# Side-chain changes in a minibinder against a DUF6538 protein

The target is a DUF6538 domain-containing protein from Enterobacteriaceae.

Target sequence: MRYKPNQYLICDSYGNYYLRITLPVYMQPFFEGKRTFVRSLHTSNLRVARRKRDQIADEYHCLRESVAPVNSTIENTLELFEPPRKS

Starting 85-residue minibinder: HKEMTPEEKDREFMYRFFRILFRFPKDVKRLIRQGKSLSDIMRLYRGYARELDRVMKKYNISPKRQENFKRGLRELLNIIIKKAQ

This is the structural model for those sequences.
């Protein structure tokens, strides 16, 4: 399994599944400075939700790798973009 | 007969925009793996830029936000090309 069973998944009180991703600082400028990305998966079926999550997460990781600084664990070059929050 | 509120339009636009943002790097990397030229990559980029422009007009995105989204797509292209060198 590429992802943990419930990675990036949340469920509301009505049983509806959503995708939630906490964005690293260097991703936030592409999302108008938002710190999280939340999207309804339009399903209450966990197996369907996981399939949809896998598709979106694969694309998200591709984007994340594309914009990540080479030395992100050492130094964050996105400081040059003056992110909305330093947290 | 449905009529979208401004909030619904913005939500739908952001959904369409992030689809562009998520798919574009995948397609660029595919062209690089295939040995395609910079000219081919720029053609792909122009296609995505036209799609973004169409979507922004469809959802009546303000001119200031349009400039920000266009700049975001261009920055993404520049980052990918720089890393591929």
């Amino acid at each position: 399994m590429r992802y943990k069973p419930n990675q990036y998944l949340i469920c509301d009180s009505y049983g509806n599944y959503y995708l939630r991703i906490t964005l690293p600082v260097y991703m936030q400028p592409f999302f108008e400075g938002k710190r999280t990305f939340v999207r309804s998966l339009h399903t209450s079926n966990l197996r369907v939700a996981r399939r949809k999550r896998d598709q979106i997460a694969d694309e998200y990781h591709c984007l994340r790798e594309s914009v990540a600084p080479v030395n992100s664990t050492i130094e964050n070059t996105l400081e040059l973009f003056e992110p909305p929050r330093k947290s | 007969h449905k009529e979208m509120t401004p909030e619904e339009k913005d939500r739908e636009f952001m959904y369409r925009f992030f689809r562009i943002l998520f798919r574009f790097p995948k397609d660029v990397k595919r062209l690089i793996r295939q040995g395609k030229s910079l000219s081919d990559i720029m053609r792909l980029y122009r296609g995505y830029a036209r799609e973004l422009d169409r979507v922004m007009k469809k959802y009546n995105i303000s001119p200031k936000r349009q400039e920000n989204f266009k700049r975001g797509l261009r920055e993404l292209l520049n980052i990918i090309i720089k890393k591929a060198q």

All structures and binding changes are predictions from a computational model, not measurements.

## Trial 1: position 11

With R to E at position 11, in the binder's first helix, the variant is predicted to perform far better than the starting design. R11 has no stable target contact, whereas E11 hydrogen-bonds to target H42. Reversing the charge may also suit the surface around the positive target R39. Other contacts rearrange, and this variant becomes the baseline.

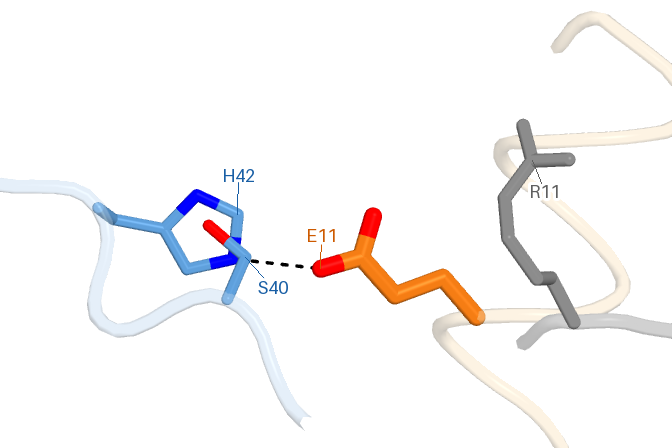
R to E at position 11 near target S40 and H42, with the old side chain gray, the new one orange and target residues blue. Throughout, dashed lines are the polar contacts of just the one model drawn; only those that persist from model to model count as bonds in the text.

## Trial 2: positions 15, 75 and 83

Upon changing Y to W at position 15, E to Q at position 75 and K to H at position 83, the modelled complex forms far less readily. W15 gains packing against target F37 and I56, and Q75 reaches target L80. However, K83 in the third helix hydrogen-bonds to the backbone of target E65, S66 and A68, and H83 keeps only the S66 bond. Binder F18 also loses target R39. The shorter reach of histidine may matter, but no change is isolated.

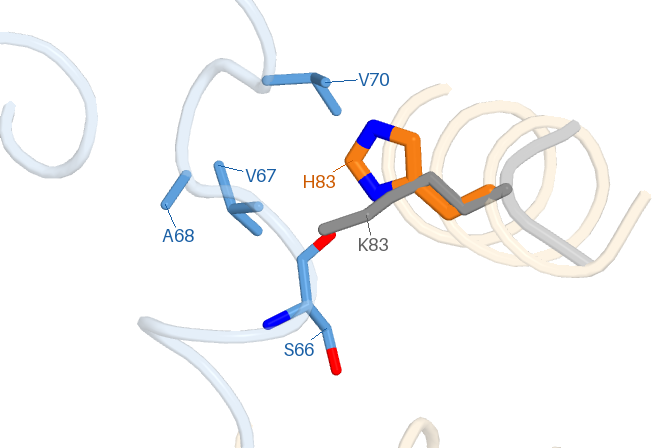
K to H at position 83 with target S66, V67, A68 and V70, the old binder overlaid on the new pose.

## Trial 3: position 15

After Y to R at position 15, the predicted affinity is lower. Both side chains only graze target R39, and binder F22 loses its packing against target Y60. Placing a positive charge beside the target's arginine is a plausible cost.

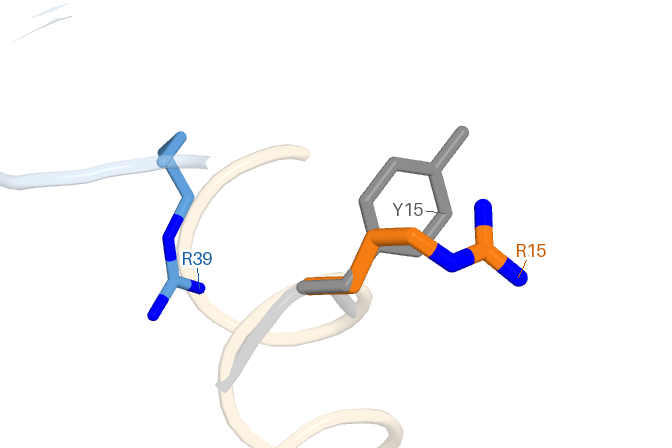
Y to R at position 15 with target R39, the old binder overlaid on the new pose.

## Trial 4: position 18

In simulations, the variant with F to R at position 18 binds far less favorably than the baseline. F18, in the first helix, rests against target F31, F37 and R39. The variant cannot be placed reliably, so its contacts are unknown, but a charged group probably fits poorly among these aromatic rings.

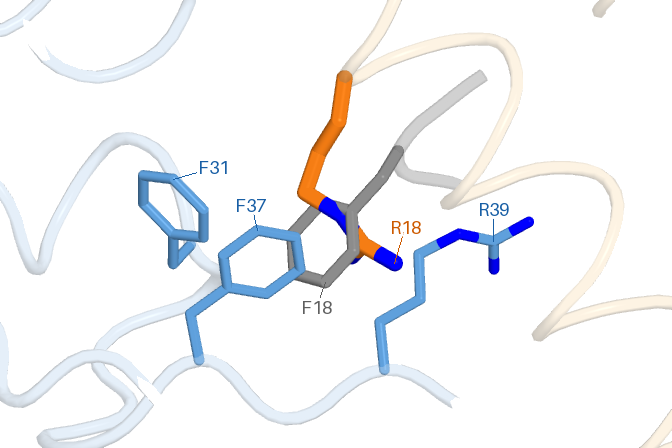
F to R at position 18 with target F31, F37 and R39.

## Trial 5: position 14

The variant with M to F at position 14 is predicted to perform far worse than the baseline. M14 brushes target loop residue E32, and F14 presses more fully against it, while the hydrogen bond from binder E11 to target H42 disappears. A rigid ring may fit this polar loop less well than flexible methionine.

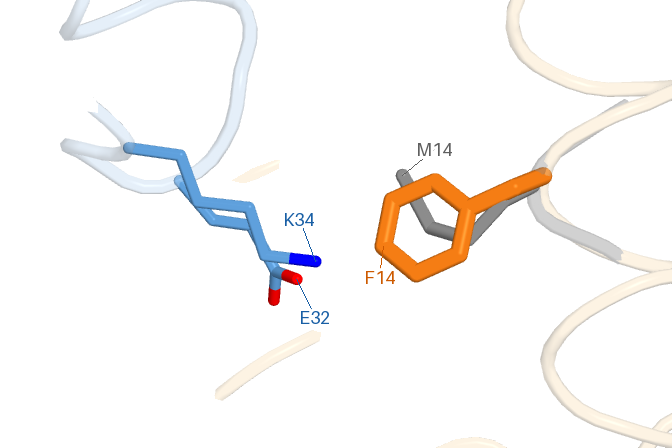
M to F at position 14 with target E32 and K34, the old binder overlaid on the new pose.

## Trial 6: position 19

Upon changing R to Q at position 19, the modelled complex forms more readily. R19 makes a salt bridge with target E59. Q19 has no lasting contact, but binder K26 takes over the bridge. Lysine may be the better-placed partner, although the contacts do not establish this. Q19 joins the baseline.

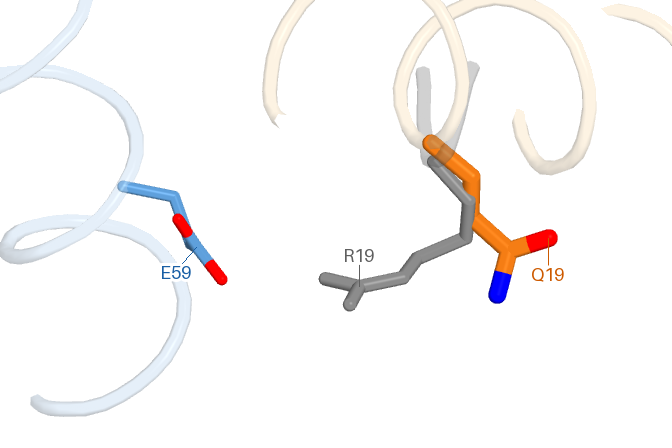
R to Q at position 19 with target E59.

## Trial 7: positions 22, 29 and 74

After F to V at position 22, K to N at position 29 and R to K at position 74, the predicted affinity is higher. V22 keeps the phenylalanine's contacts with target E59 and L63 but not F37 and Y60. N29 gives up a hydrogen bond to target S66, and position 74 remains out of contact.

Elsewhere, binder E12 gains a salt bridge with target R39, while binder M14 and Y15 settle against target F31 and R39, respectively. Some contacts vanish, including the bridge from binder K26 to target E59. The smaller valine may let the first helix seat differently, but credit cannot be assigned. All three changes enter the baseline.

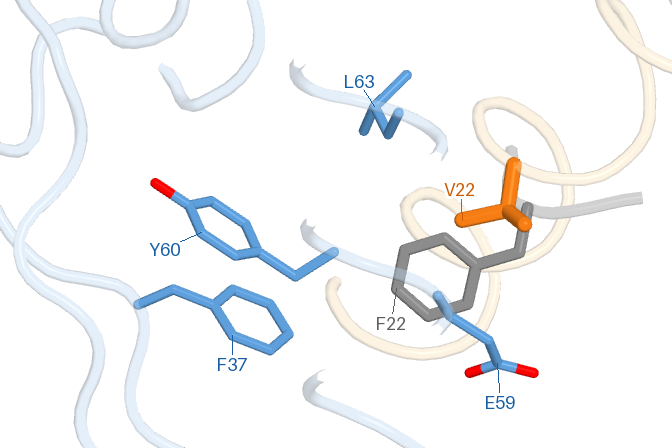
F to V at position 22 with target F37, E59, Y60 and L63.

## Trial 8: position 11

In simulations, the variant with E to F at position 11 binds far less favorably than the baseline. E11 now lies against target R39 and hydrogen-bonds to the backbone of target S40. F11 packs against target R39, L41 and I56 but cannot make that bond. The binder shifts, and its E12, M14 and Y15 lose the contacts gained in trial 7. This strand appears to prefer an acidic partner to added hydrophobic bulk.

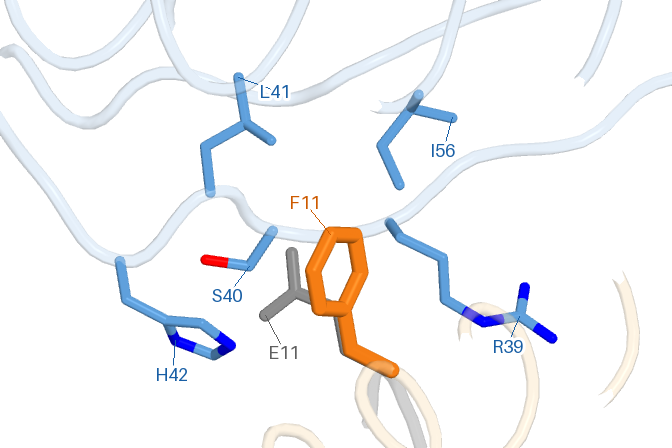
E to F at position 11 with target R39, S40, L41, H42 and I56, the old binder overlaid on the new pose.

## Trial 9: positions 15, 21 and 65

The variant with Y to H at position 15, L to V at position 21 and R to F at position 65 is predicted to perform far worse than the baseline. In the baseline, Y15 contacts target R39 and I56, L21 nestles against target F30, F31 and L63, and R65 forms a salt bridge with target E32. The variant's placement is too uncertain to interpret. Reduced packing or the missing charge could each contribute.

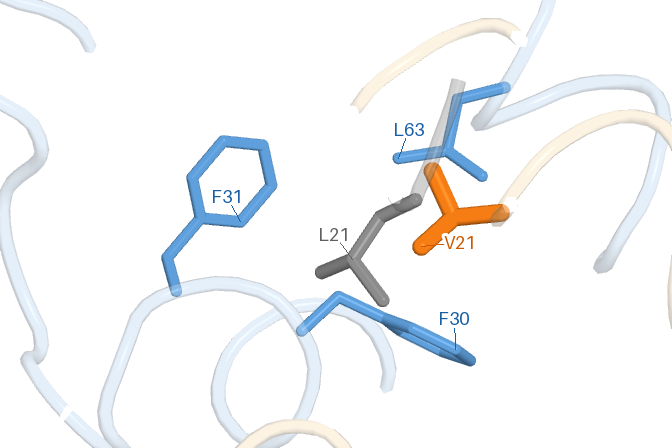
L to V at position 21 with target F30, F31 and L63.

## Trial 10: position 76

Upon changing L to K at position 76, in the third helix, the modelled complex forms far less readily. L76 packs against target F30, whereas K76 hydrogen-bonds to target S66. The binder moves, losing contacts from its P25 and I79 and the bond from K83 to the target E65 backbone. The new hydrogen bond seemingly cannot replace a hydrophobic anchor.

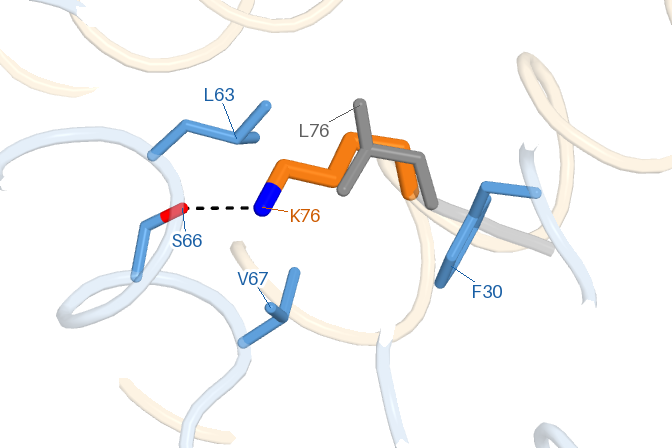
L to K at position 76 with target F30, L63, S66 and V67.

## Trial 11: position 18

After F to Y at position 18, the predicted affinity is lower. F18 now sits in a pocket lined by target F31, F37, I56, E59, Y60 and L63. Y18 retains these contacts and adds hydrogen bonds to the backbone of target I56 and Y60. The contacts alone do not explain the decline, though burying a hydroxyl may cost more than its bonds return.

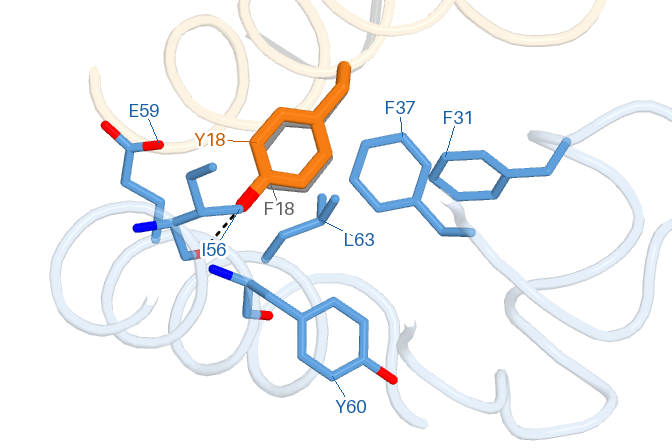
F to Y at position 18 with target F31, F37, I56, E59, Y60 and L63.

## Trial 12: positions 3, 40 and 57

In simulations, the variant with E to G at position 3, D to E at position 40 and K to A at position 57 binds about as favorably as the baseline. These positions, in the binder's opening loop and second helix, make no persistent target contact before or after. The baseline is unchanged.

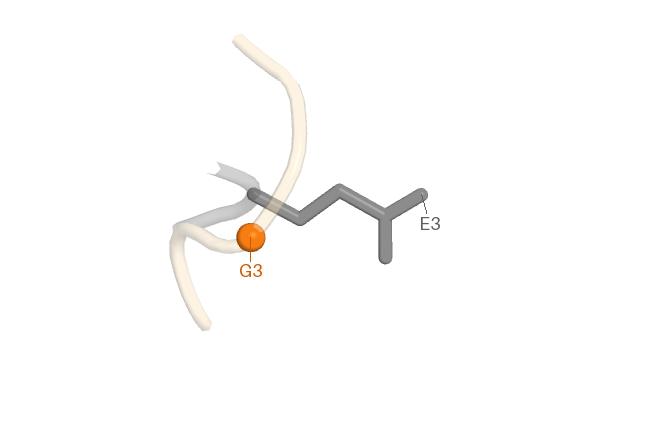
E to G at position 3, with no target residue close enough to draw.

## Trial 13: positions 14, 22 and 75

The variant with M to K at position 14, V to W at position 22 and E to Y at position 75 is predicted to perform worse than the baseline. K14 trades packing on target F31 for a position near the like-charged target K34, and W22 loses target L63. Y75 extends from target L80 to F30, T77 and F81. The losses may outweigh this gain, but the effects are not separable.

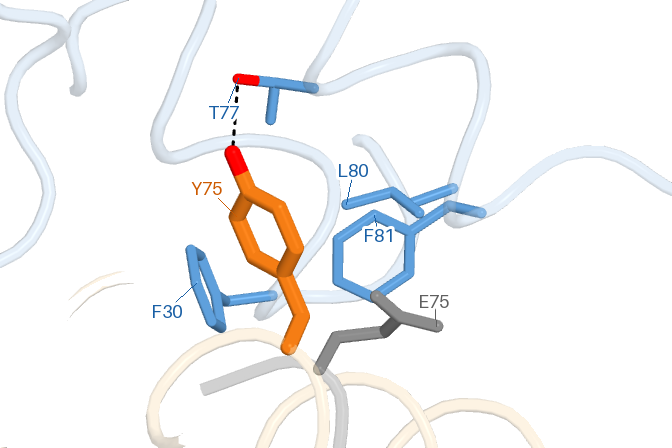
E to Y at position 75 with target F30, T77, L80 and F81.

## Trial 14: position 71

Upon changing R to K at position 71, the modelled complex forms about as readily. R71, in the third helix, only skims target F81, and K71 makes no regular contact. That contact appears dispensable, and the baseline keeps R71.

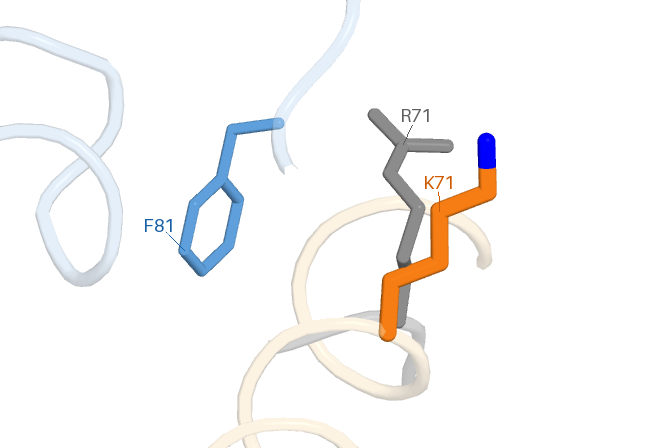
R to K at position 71 with target F81.

## Trial 15: positions 18, 26 and 75

After F to Y at position 18, K to G at position 26 and E to A at position 75, the predicted affinity is lower. Y18 again bonds to the target backbone but no longer packs against target E59, Y60 or L63. G26 loses target C62, A75 adds target F81, and binder E12 loses its bridge to target R39. Given trial 11, tyrosine probably contributes to the decline.

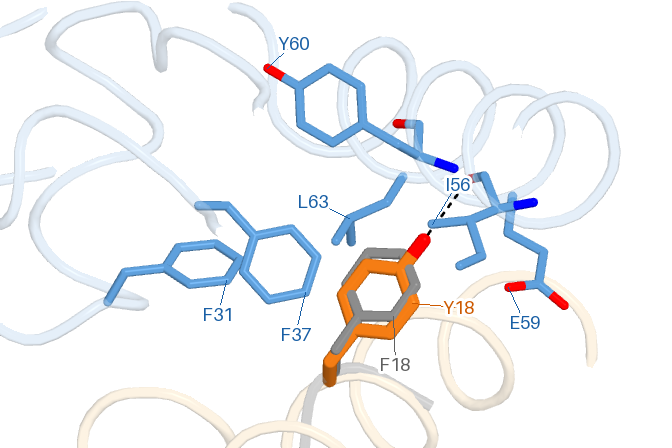
F to Y at position 18 with target F31, F37, I56, E59, Y60 and L63.

## Trial 16: positions 3, 7 and 15

In simulations, the variant with E to G at position 3, E to A at position 7 and Y to F at position 15 binds about as favorably as the baseline. Positions 3 and 7 stay clear of the target. F15 preserves packing against target R39 and I56 and adds F37, suggesting that the tyrosine hydroxyl is unnecessary. The changes are not retained.

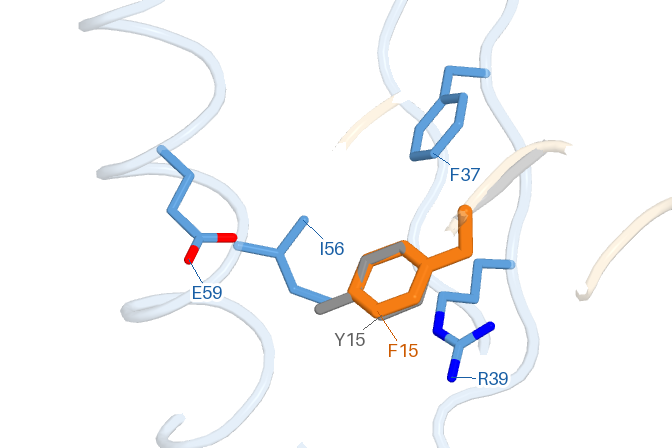
Y to F at position 15 with target F37, R39, I56 and E59.

## Trial 17: position 83

The variant with K to R at position 83 is predicted to perform on par with the baseline. R83 keeps the hydrogen bonds to the backbone of target E65, S66 and A68, and packs against target V67 as well as V70. Either long, positive side chain seems able to cap the end of this target helix. K83 stays.

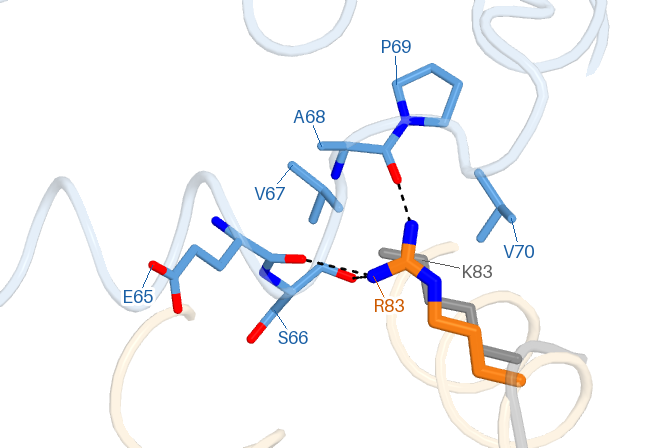
K to R at position 83 with target E65, S66, V67, A68, P69 and V70.

## Trial 18: position 83

Upon changing K to L at position 83, the modelled complex forms less readily. Leucine cannot donate side-chain hydrogen bonds and only lightly touches target S66. Losing the backbone bonds is the likely cause, and the baseline stands.

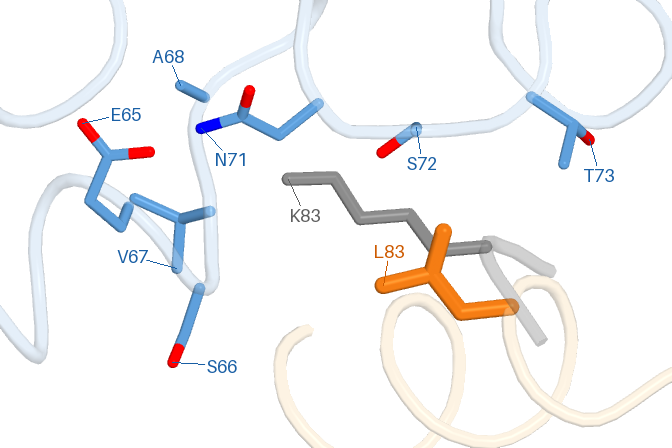
K to L at position 83 with target E65, S66, V67, A68, N71, S72 and T73.

## What the predictions favor

The best design comes from trial 7 and carries E11, Q19, V22, N29 and K74. It is predicted to bind far better than the starting design, with a confidently modelled interface.

Final sequence: HKEMTPEEKDEEFMYRFFQILVRFPKDVNRLIRQGKSLSDIMRLYRGYARELDRVMKKYNISPKRQENFKRGLKELLNIIIKKAQ

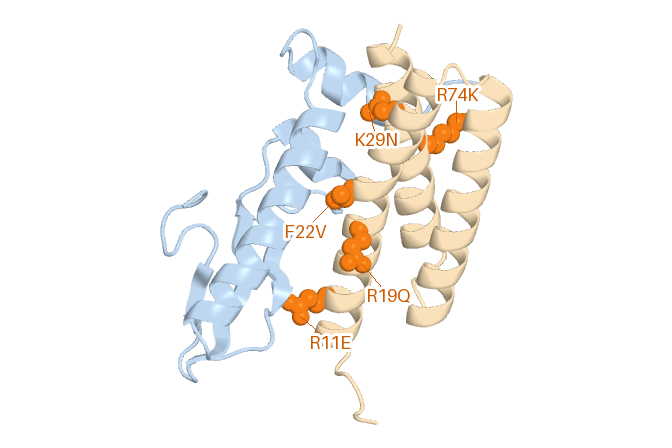
The final complex, with the target pale blue, the binder pale orange and side chains that differ from the start as orange spheres.

The predictions favor a hydrophobic center, with binder F18 in the pocket around target F31, F37 and L63, and binder L76 against target F30. Binder L21 and V22 flank F18, although neither is tested alone. Position 14 does best with flexible methionine, and position 15 accepts tyrosine or phenylalanine.

Around this center, the predictions favor acidic residues at binder positions 11 and 12 facing target R39, glutamine over arginine at 19, and lysine or arginine at 83 to cap the target helix. Binder R65 also pairs with target E32. They disfavor positive charge at binder positions 11, 15, 18 and 76, phenylalanine at 11 or 14, a hydroxyl at 18, and leucine at 83.